Reading a minibinder's interface with a Bacteroidota toxin

A phenylalanine on a loop, right beside an isoleucine at the end of a helix, is the most distinctive residue of this site on a toxin from Bacteroidota. Together they form a small oily patch among polar and charged neighbours.

The target sequence: MVTKEVVEAFLKEFHQKLKIFSIIFRDDRGKNAQTLAELEITPKYRETVIKEIKVEDYCQGPIVDTLNHMGDMWVFGKDIKGQEVYIKISLGQENTNTICVSFHIAEYKMNYKFKGEKQ

The starting minibinder, 65 residues long: NDDAEAYRFARRFFRRLKEEDGDDDDNGETRTRRAAKLWKALKAKGYDSKSPAFRNAILRLFGDQ

Computed backbone of the complex, before any changes:
């Protein structure tokens, strides 16, 4: 069971690594570039959105990365200009950049396990 | 203490990296390369990458003060 505390620990590490190494973006079938164009946002603004991800934005993860050696992947959702945006991120390897695996408009409504104070 | 020693080591090592690469680069590739080298150097010096001494040293050099 993924707890709120587990997600908070991931985000603390992710944000620390983001300050040290920055982030790279993988373009999953061109969806990331298409999303920037559709939302009329810049790559810089996208980075700002990722820096502001909080535990309440958590939707899914960890998702095991068996093929790409990026480490576990974590899914968050954000509302940008009235659109629900699917964001998948990973810590990456210990001494390198963090990774945004996916950044695109959600195809289905996302579920936020920790949105609100308590269940 | 360990925090001060880690920072002094990191500062000197980072200065050498900047002398090798030039001081005016502010792109993400250069930042990532320098951060990776410093990370490895601190580990080789014996610091745990999860320790406050390690993390604070790197963050002081790469974060705004």
């Amino acid at each position: 069971m993924v707890t709120k505390e587990v997600v908070e620990a991931f985000l603390k590490e992710f944000h620390q690594k983001l300050k040290i190494f920055s982030i790279i973006f993988r373009d999953d079938r061109g969806k990331n570039a298409q999303t920037l164009a559709e939302l009329e946002i810049t790559p810089k603004y996208r980075e700002t959105v990722i820096k502001e991800i909080k535990v309440e934005d958590y939707c899914q993860g960890p998702i095991v990365d068996t093929l790409n050696h990026m480490g576990d992947m974590w899914v968050f959702g954000k509302d940008i200009k009235g659109q629900e945006v699917y964001i998948k991120i990973s810590l990456g390897q210990e001494n390198t950049n963090t990774i945004c695996v996916s950044f695109h408009i959600a195809e289905y409504k996302m579920n936020y396990k920790f949105k609100g104070e308590k269940q | 203490n360990d925090d001060a020693e880690a920072y002094r080591f990191a500062r000197r090592f980072f200065r050498r990296l900047k002398e090798e690469d030039g001081d005016d680069d502010d792109n993400g590739e250069t930042r990532t390369r320098r951060a990776a080298k410093l990370w490895k150097a601190l580990k080789a010096k014996g610091y745990d990458s999860k320790s406050p001494a390690f993390r604070n040293a790197i963050l002081r050099l790469f974060g705004d003060q």

All structures and outcomes here were predicted by a structural model, and none was verified by experiment.

At the start, the binder met that patch, target I20 and F21, with A35 and W39 from helix 2 and I58 and L59 from helix 3. Binder R31 and T32 hydrogen-bonded to the nearby target backbone. Binder K43 and S49 engaged target E94, while binder K50 and R55 paired with target E13. Each mutant was compared with the parent sequence, meaning the best design up to that point.

1. In the W39V mutant, predicted recognition of the target was poorer than in the parent sequence. The tryptophan on helix 2 had rested against target F21, E94 and N95 and hydrogen-bonded to E94. With valine, the model could not place the binder reliably. A small branched side chain probably cannot replace the broad indole ring or its hydrogen-bond donor, and W39 stayed.

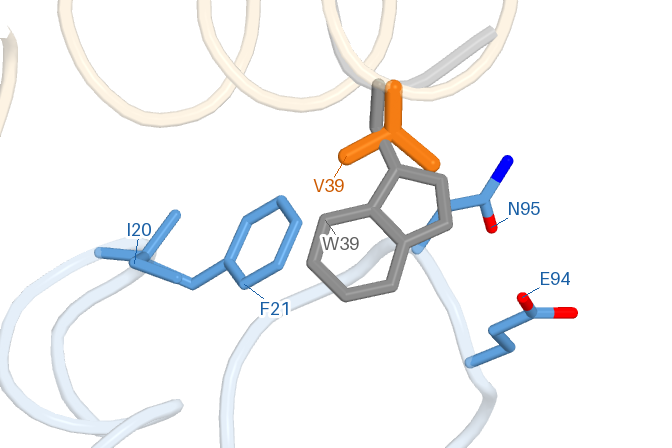
W39V laid onto the parent's pose near target I20, F21, E94 and N95, with the old side chain gray, the new one orange and target residues blue. Dashes in these pictures mark polar contacts in a single prediction; only those that persist from model to model count as bonds in the text.

2. Our model suggested that L59V hindered recognition of the target. Binder L59 had reached from helix 3 to target Q16, K19 and I20, and the mutant had no convincing docked arrangement. Valine is still hydrophobic, but it is shorter and less comfortable in a helix, either of which could explain the loss. Leucine was kept.

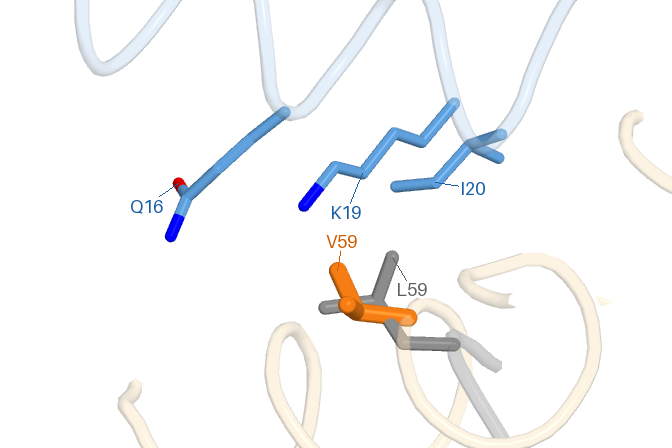
L59V beside target Q16, K19 and I20.

3. Computed affinity following A36R turned out lower. The alanine on helix 2 had only grazed target F21 and N95, and with arginine the binder's position became uncertain. Light contact need not mean spare room: a long, charged side chain may not have fitted there. The change was dropped.

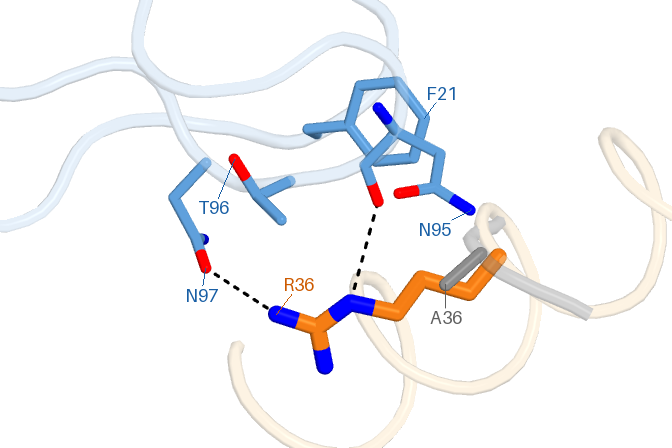
A36R with target F21, N95, T96 and N97.

4. Incorporating K40H was predicted to leave affinity about the same. Binder K40, on helix 2, had just brushed target N95, and histidine made no lasting contact with the target. There was apparently little to lose at this position in this parent sequence, which kept its lysine.

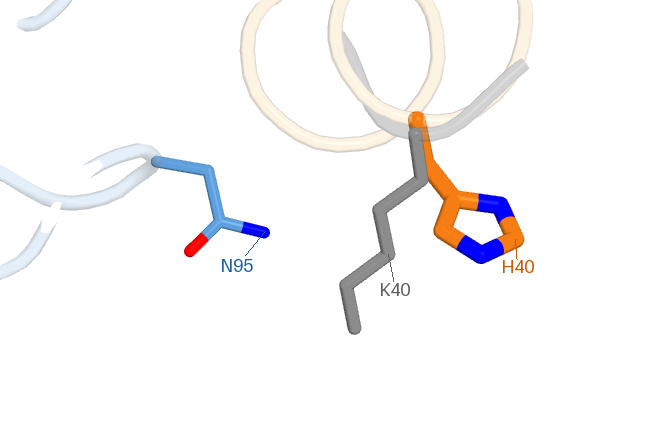
K40H next to target N95.

5. Modelled binding after R55M was worse than that of the parent sequence. The arginine on helix 3 had formed a salt bridge with target E13 and a hydrogen bond to target Q16. Methionine keeps much of the length but lacks the charge and the donor groups, a likely reason why no dependable complex emerged. R55 remained.

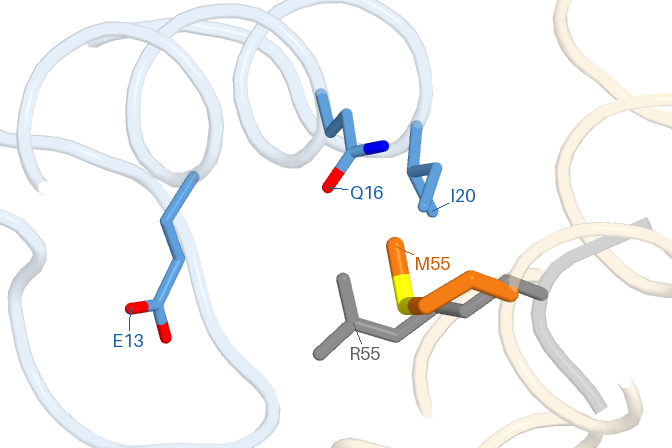
R55M among target E13, Q16 and I20.

6. In the A35T mutant, computed recognition was poorer than in the parent sequence. Binder A35 had set its methyl group against target I20 and F21, whereas threonine left the docking unresolved. Its branch and hydroxyl may be awkward so close to an oily surface, and it also suits helices less well. Alanine stayed.

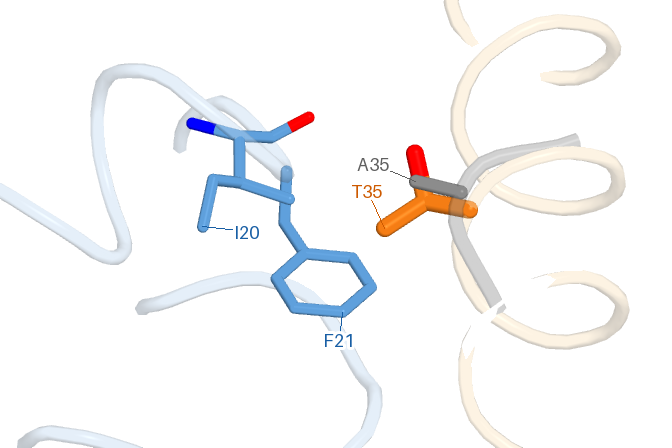
A35T superimposed on the parent's pose, with target I20 and F21.

7. The model suggested that A35W hindered recognition as well. Tryptophan offered far more hydrophobic surface than the alanine that had touched target I20 and F21, yet it gave no trustworthy placement. Read alongside the threonine result, this pointed to limited space at binder position 35. The parent sequence stood.

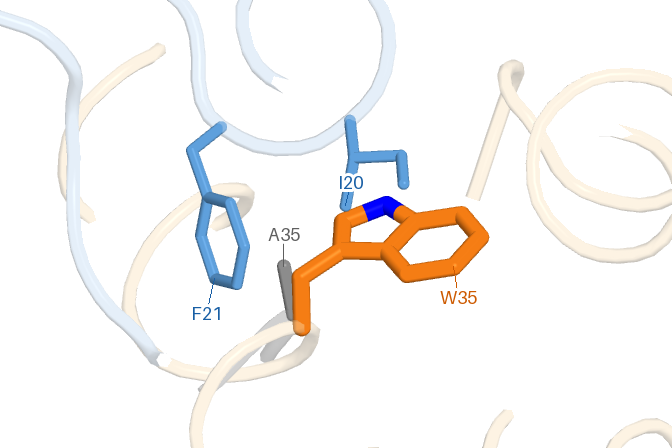
A35W laid onto the parent's pose beside target I20 and F21.

8. Predicted affinity following T32N turned out higher. The threonine on helix 2 had hydrogen-bonded to the backbone of target F21. Asparagine bonded to the backbone of target S22 instead and nestled against F21, S22 and N97, so its longer amide side chain seemed a better match for these loops. Elsewhere, binder K40 settled against target N95, binder R55 against target Q16 and binder F62 against target I20, while binder A35 lost touch with I20. This mutant became the parent sequence.

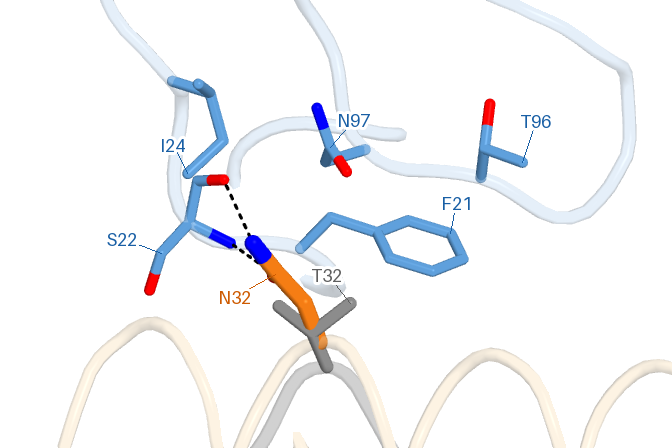
T32N with target F21, S22, I24, T96 and N97.

9. Incorporating F62E was predicted to reduce affinity sharply. In the new parent sequence, this phenylalanine on helix 3 lay against target I20. With glutamate, the model found no credible way to dock the binder, plausibly because a carboxylate that favors water had replaced a ring covering a hydrophobic side chain. F62 was retained.

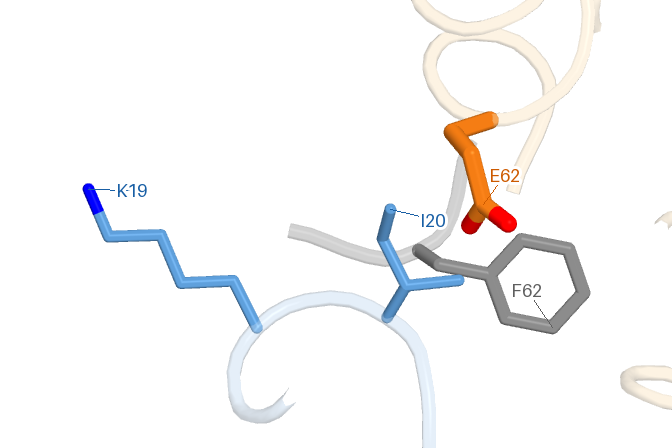
F62E overlaid on the parent's pose near target K19 and I20.

10. Computed binding after L59N was far worse than that of the parent sequence. Leucine had leaned on target Q16, K19 and I20, and the mutant's binding geometry was uncertain. Asparagine is branched like leucine but smaller and polar, probably a poor partner for isoleucine and the carbon stems of glutamine and lysine. The change was discarded.

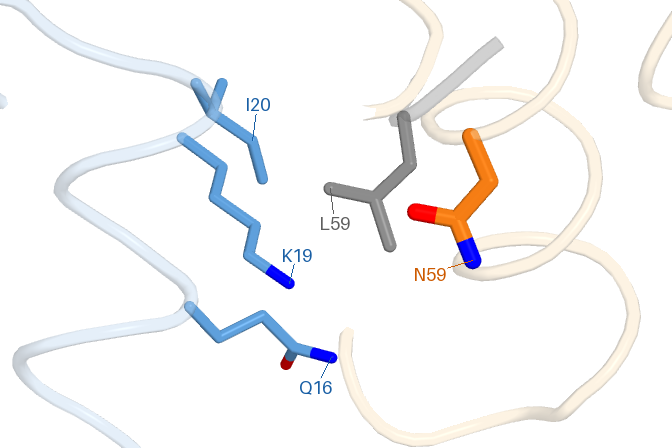
L59N laid onto the parent's pose, with target Q16, K19 and I20.

11. In the A36R mutant, now made alongside N32, predicted recognition was far poorer than in the parent sequence. Alanine had still only skimmed target F21 and N95, and arginine again yielded no reliable complex. The same direction in both backgrounds strengthened the inference that its bulk or charge was unwelcome here. It was not carried forward.

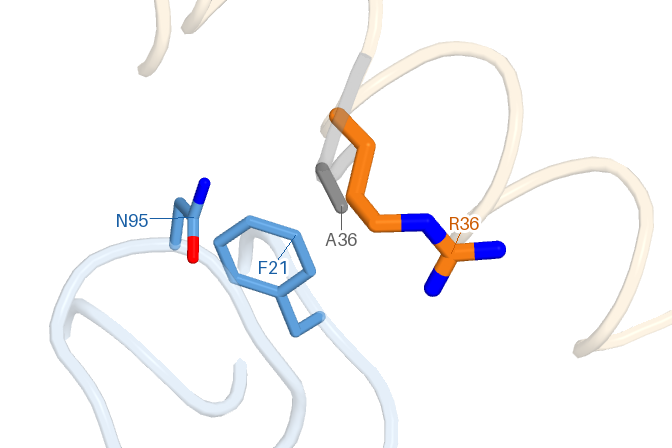
A36R beside target F21 and N95.

12. Our model suggested that L59I had little effect on recognition. Isoleucine kept the leucine's contacts with target K19 and I20 but not with Q16, and binder K40 slipped away from target N95. Compared with valine and asparagine, it suggested that a hydrophobic side chain of leucine's size mattered more than the exact shape. The parent sequence kept L59.

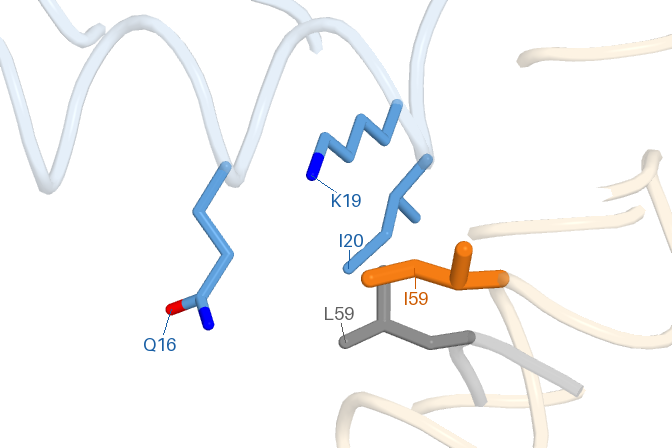
L59I alongside target Q16, K19 and I20.

13. Modelled affinity following I58L turned out higher. Both the old and new side chains on helix 3 sat against target I20, and binder R31 gained contact with target S22. Leucine may fit more snugly or favor the helix, but the contacts alone did not clearly explain the gain. I58L joined T32N in the parent sequence.

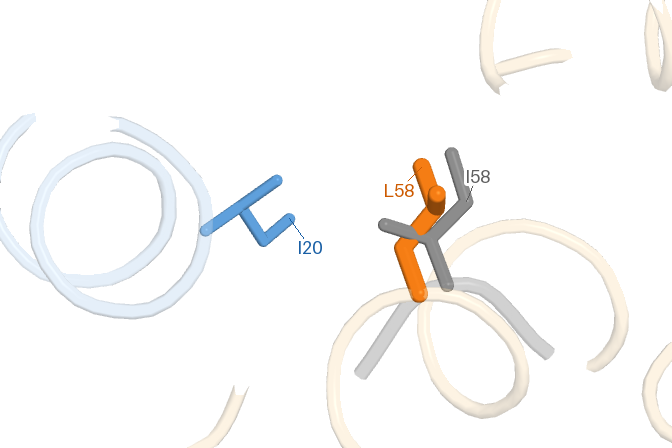
I58L next to target I20.

14. Incorporating S49F was predicted to reduce affinity greatly. This serine, in a binder loop, had hydrogen-bonded to target E94, and the mutant could not be docked with any certainty. Phenylalanine removed the hydroxyl and brought a bulky nonpolar ring to a position facing an acid, and either could have been responsible. Serine stayed.

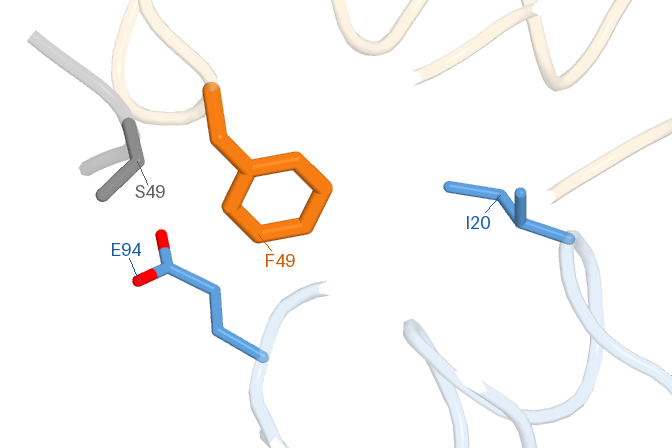
S49F with target I20 and E94.

15. Predicted binding after A36S was better than that of the parent sequence. Where alanine had made only glancing contact with target F21 and N95, serine formed a hydrogen bond to the N95 backbone. Unlike arginine, it was apparently small enough to add a polar interaction without crowding the interface. A36S was carried forward with T32N and I58L.

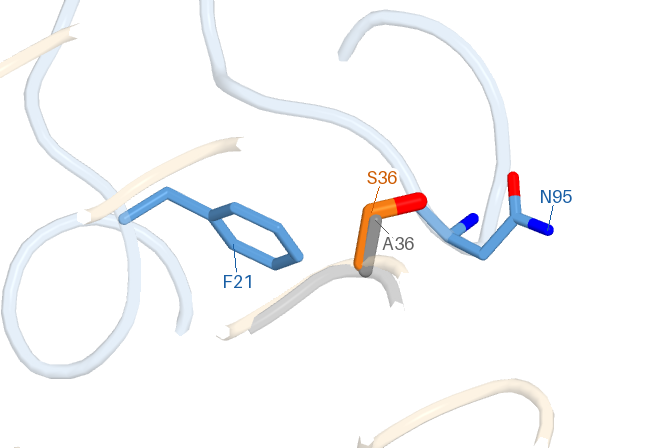
A36S near target F21 and N95.

16. In the G28A mutant, computed recognition was about equal to that of the parent sequence. The glycine on helix 2 had lain just within reach of target S22, and alanine lightly brushed both S22 and I24. Such marginal contact seemed to add little, and G28 remained.

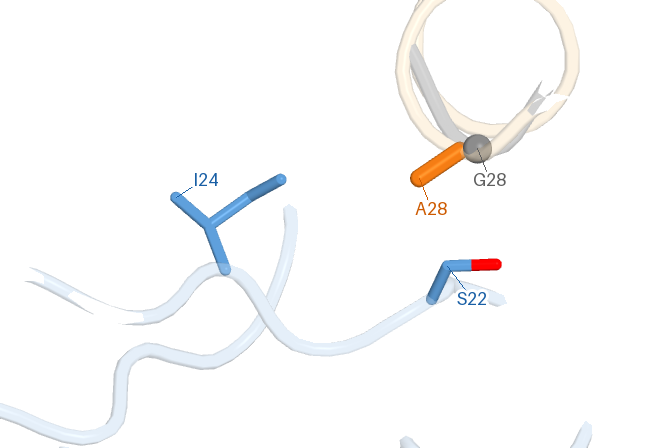
G28A beside target S22 and I24.

17. The model suggested that N32S strongly hindered recognition. Serine hydrogen-bonded to target N97 but gave up the asparagine's bond to the target S22 backbone and its close fit with F21, S22 and N97. Binder A35 regained target I20, while binder K40 lost target N95. Like threonine, serine was probably too short to fill this spot, so N32 was kept.

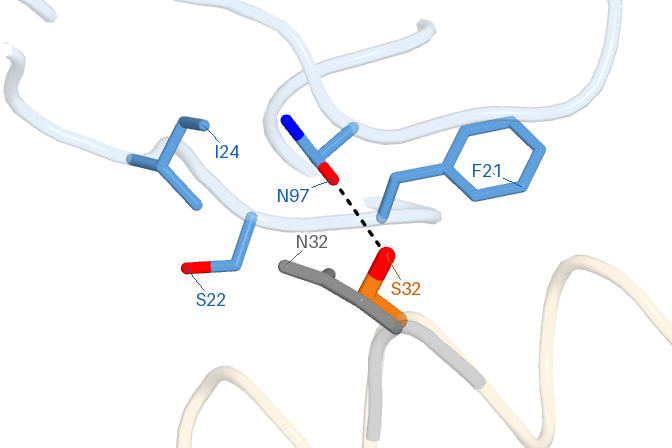
N32S among target F21, S22, I24 and N97.

18. Predicted affinity following G63Q turned out lower. The glycine, in the binder's terminal loop, had scarcely reached target K19, and glutamine found no stable partner. Binder R31 also lost its close fit with target S22, as did binder R55 with target Q16. Glycine may have allowed a backbone shape that glutamine resists, though the local contacts did not settle the cause. G63 stayed.

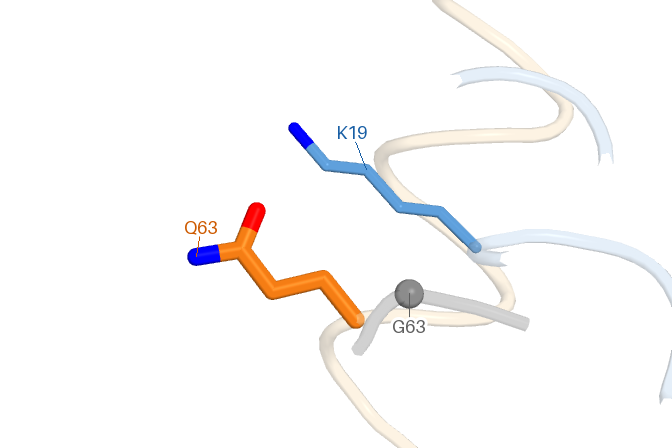
G63Q near target K19.

The best design overall was T32N+A36S+I58L. It was predicted to bind far better than the start, and its interface was modelled with confidence.

Its sequence: NDDAEAYRFARRFFRRLKEEDGDDDDNGETRNRRASKLWKALKAKGYDSKSPAFRNALLRLFGDQ

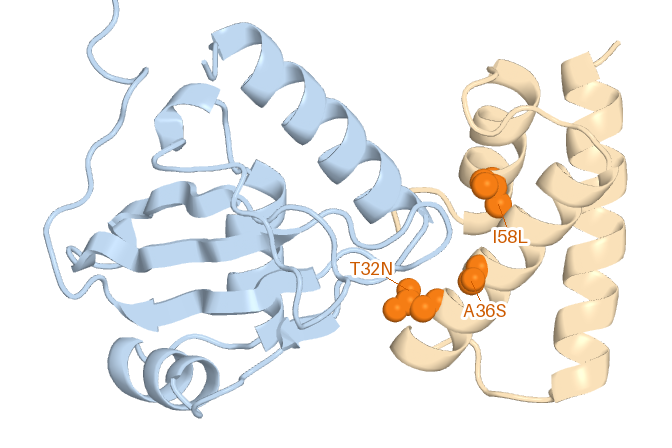
The whole final complex, with the target pale blue, the binder pale orange and the side chains of T32N+A36S+I58L as orange spheres.

For this target, the predictions favor a binder that covers I20 and F21 with closely fitted hydrophobic side chains. Target I20 was met by binder L58, L59 and F62. Leucine outperformed isoleucine at 58, while either served at 59. Target F21 was met by the large ring of binder W39 and the small methyl of binder A35.

Around that patch, the predictions favor polar groups with the reach to meet the target's backbone: binder R31 for target K19 and I20, binder N32 for target S22, and binder S36 for target N95. They also favor keeping partners for the target's acids, with binder R55 at E13 and binder W39 and S49 at E94. Binder K43 paired with E94 too, although neither it nor R31 was varied.

The changes to avoid, by these predictions, are added bulk at binder position 35, arginine at 36, shorter side chains at 32, 39 or 59, polar or charged replacements at 59 or 62, nonpolar ones at 49 or 55, and glutamine in place of G63.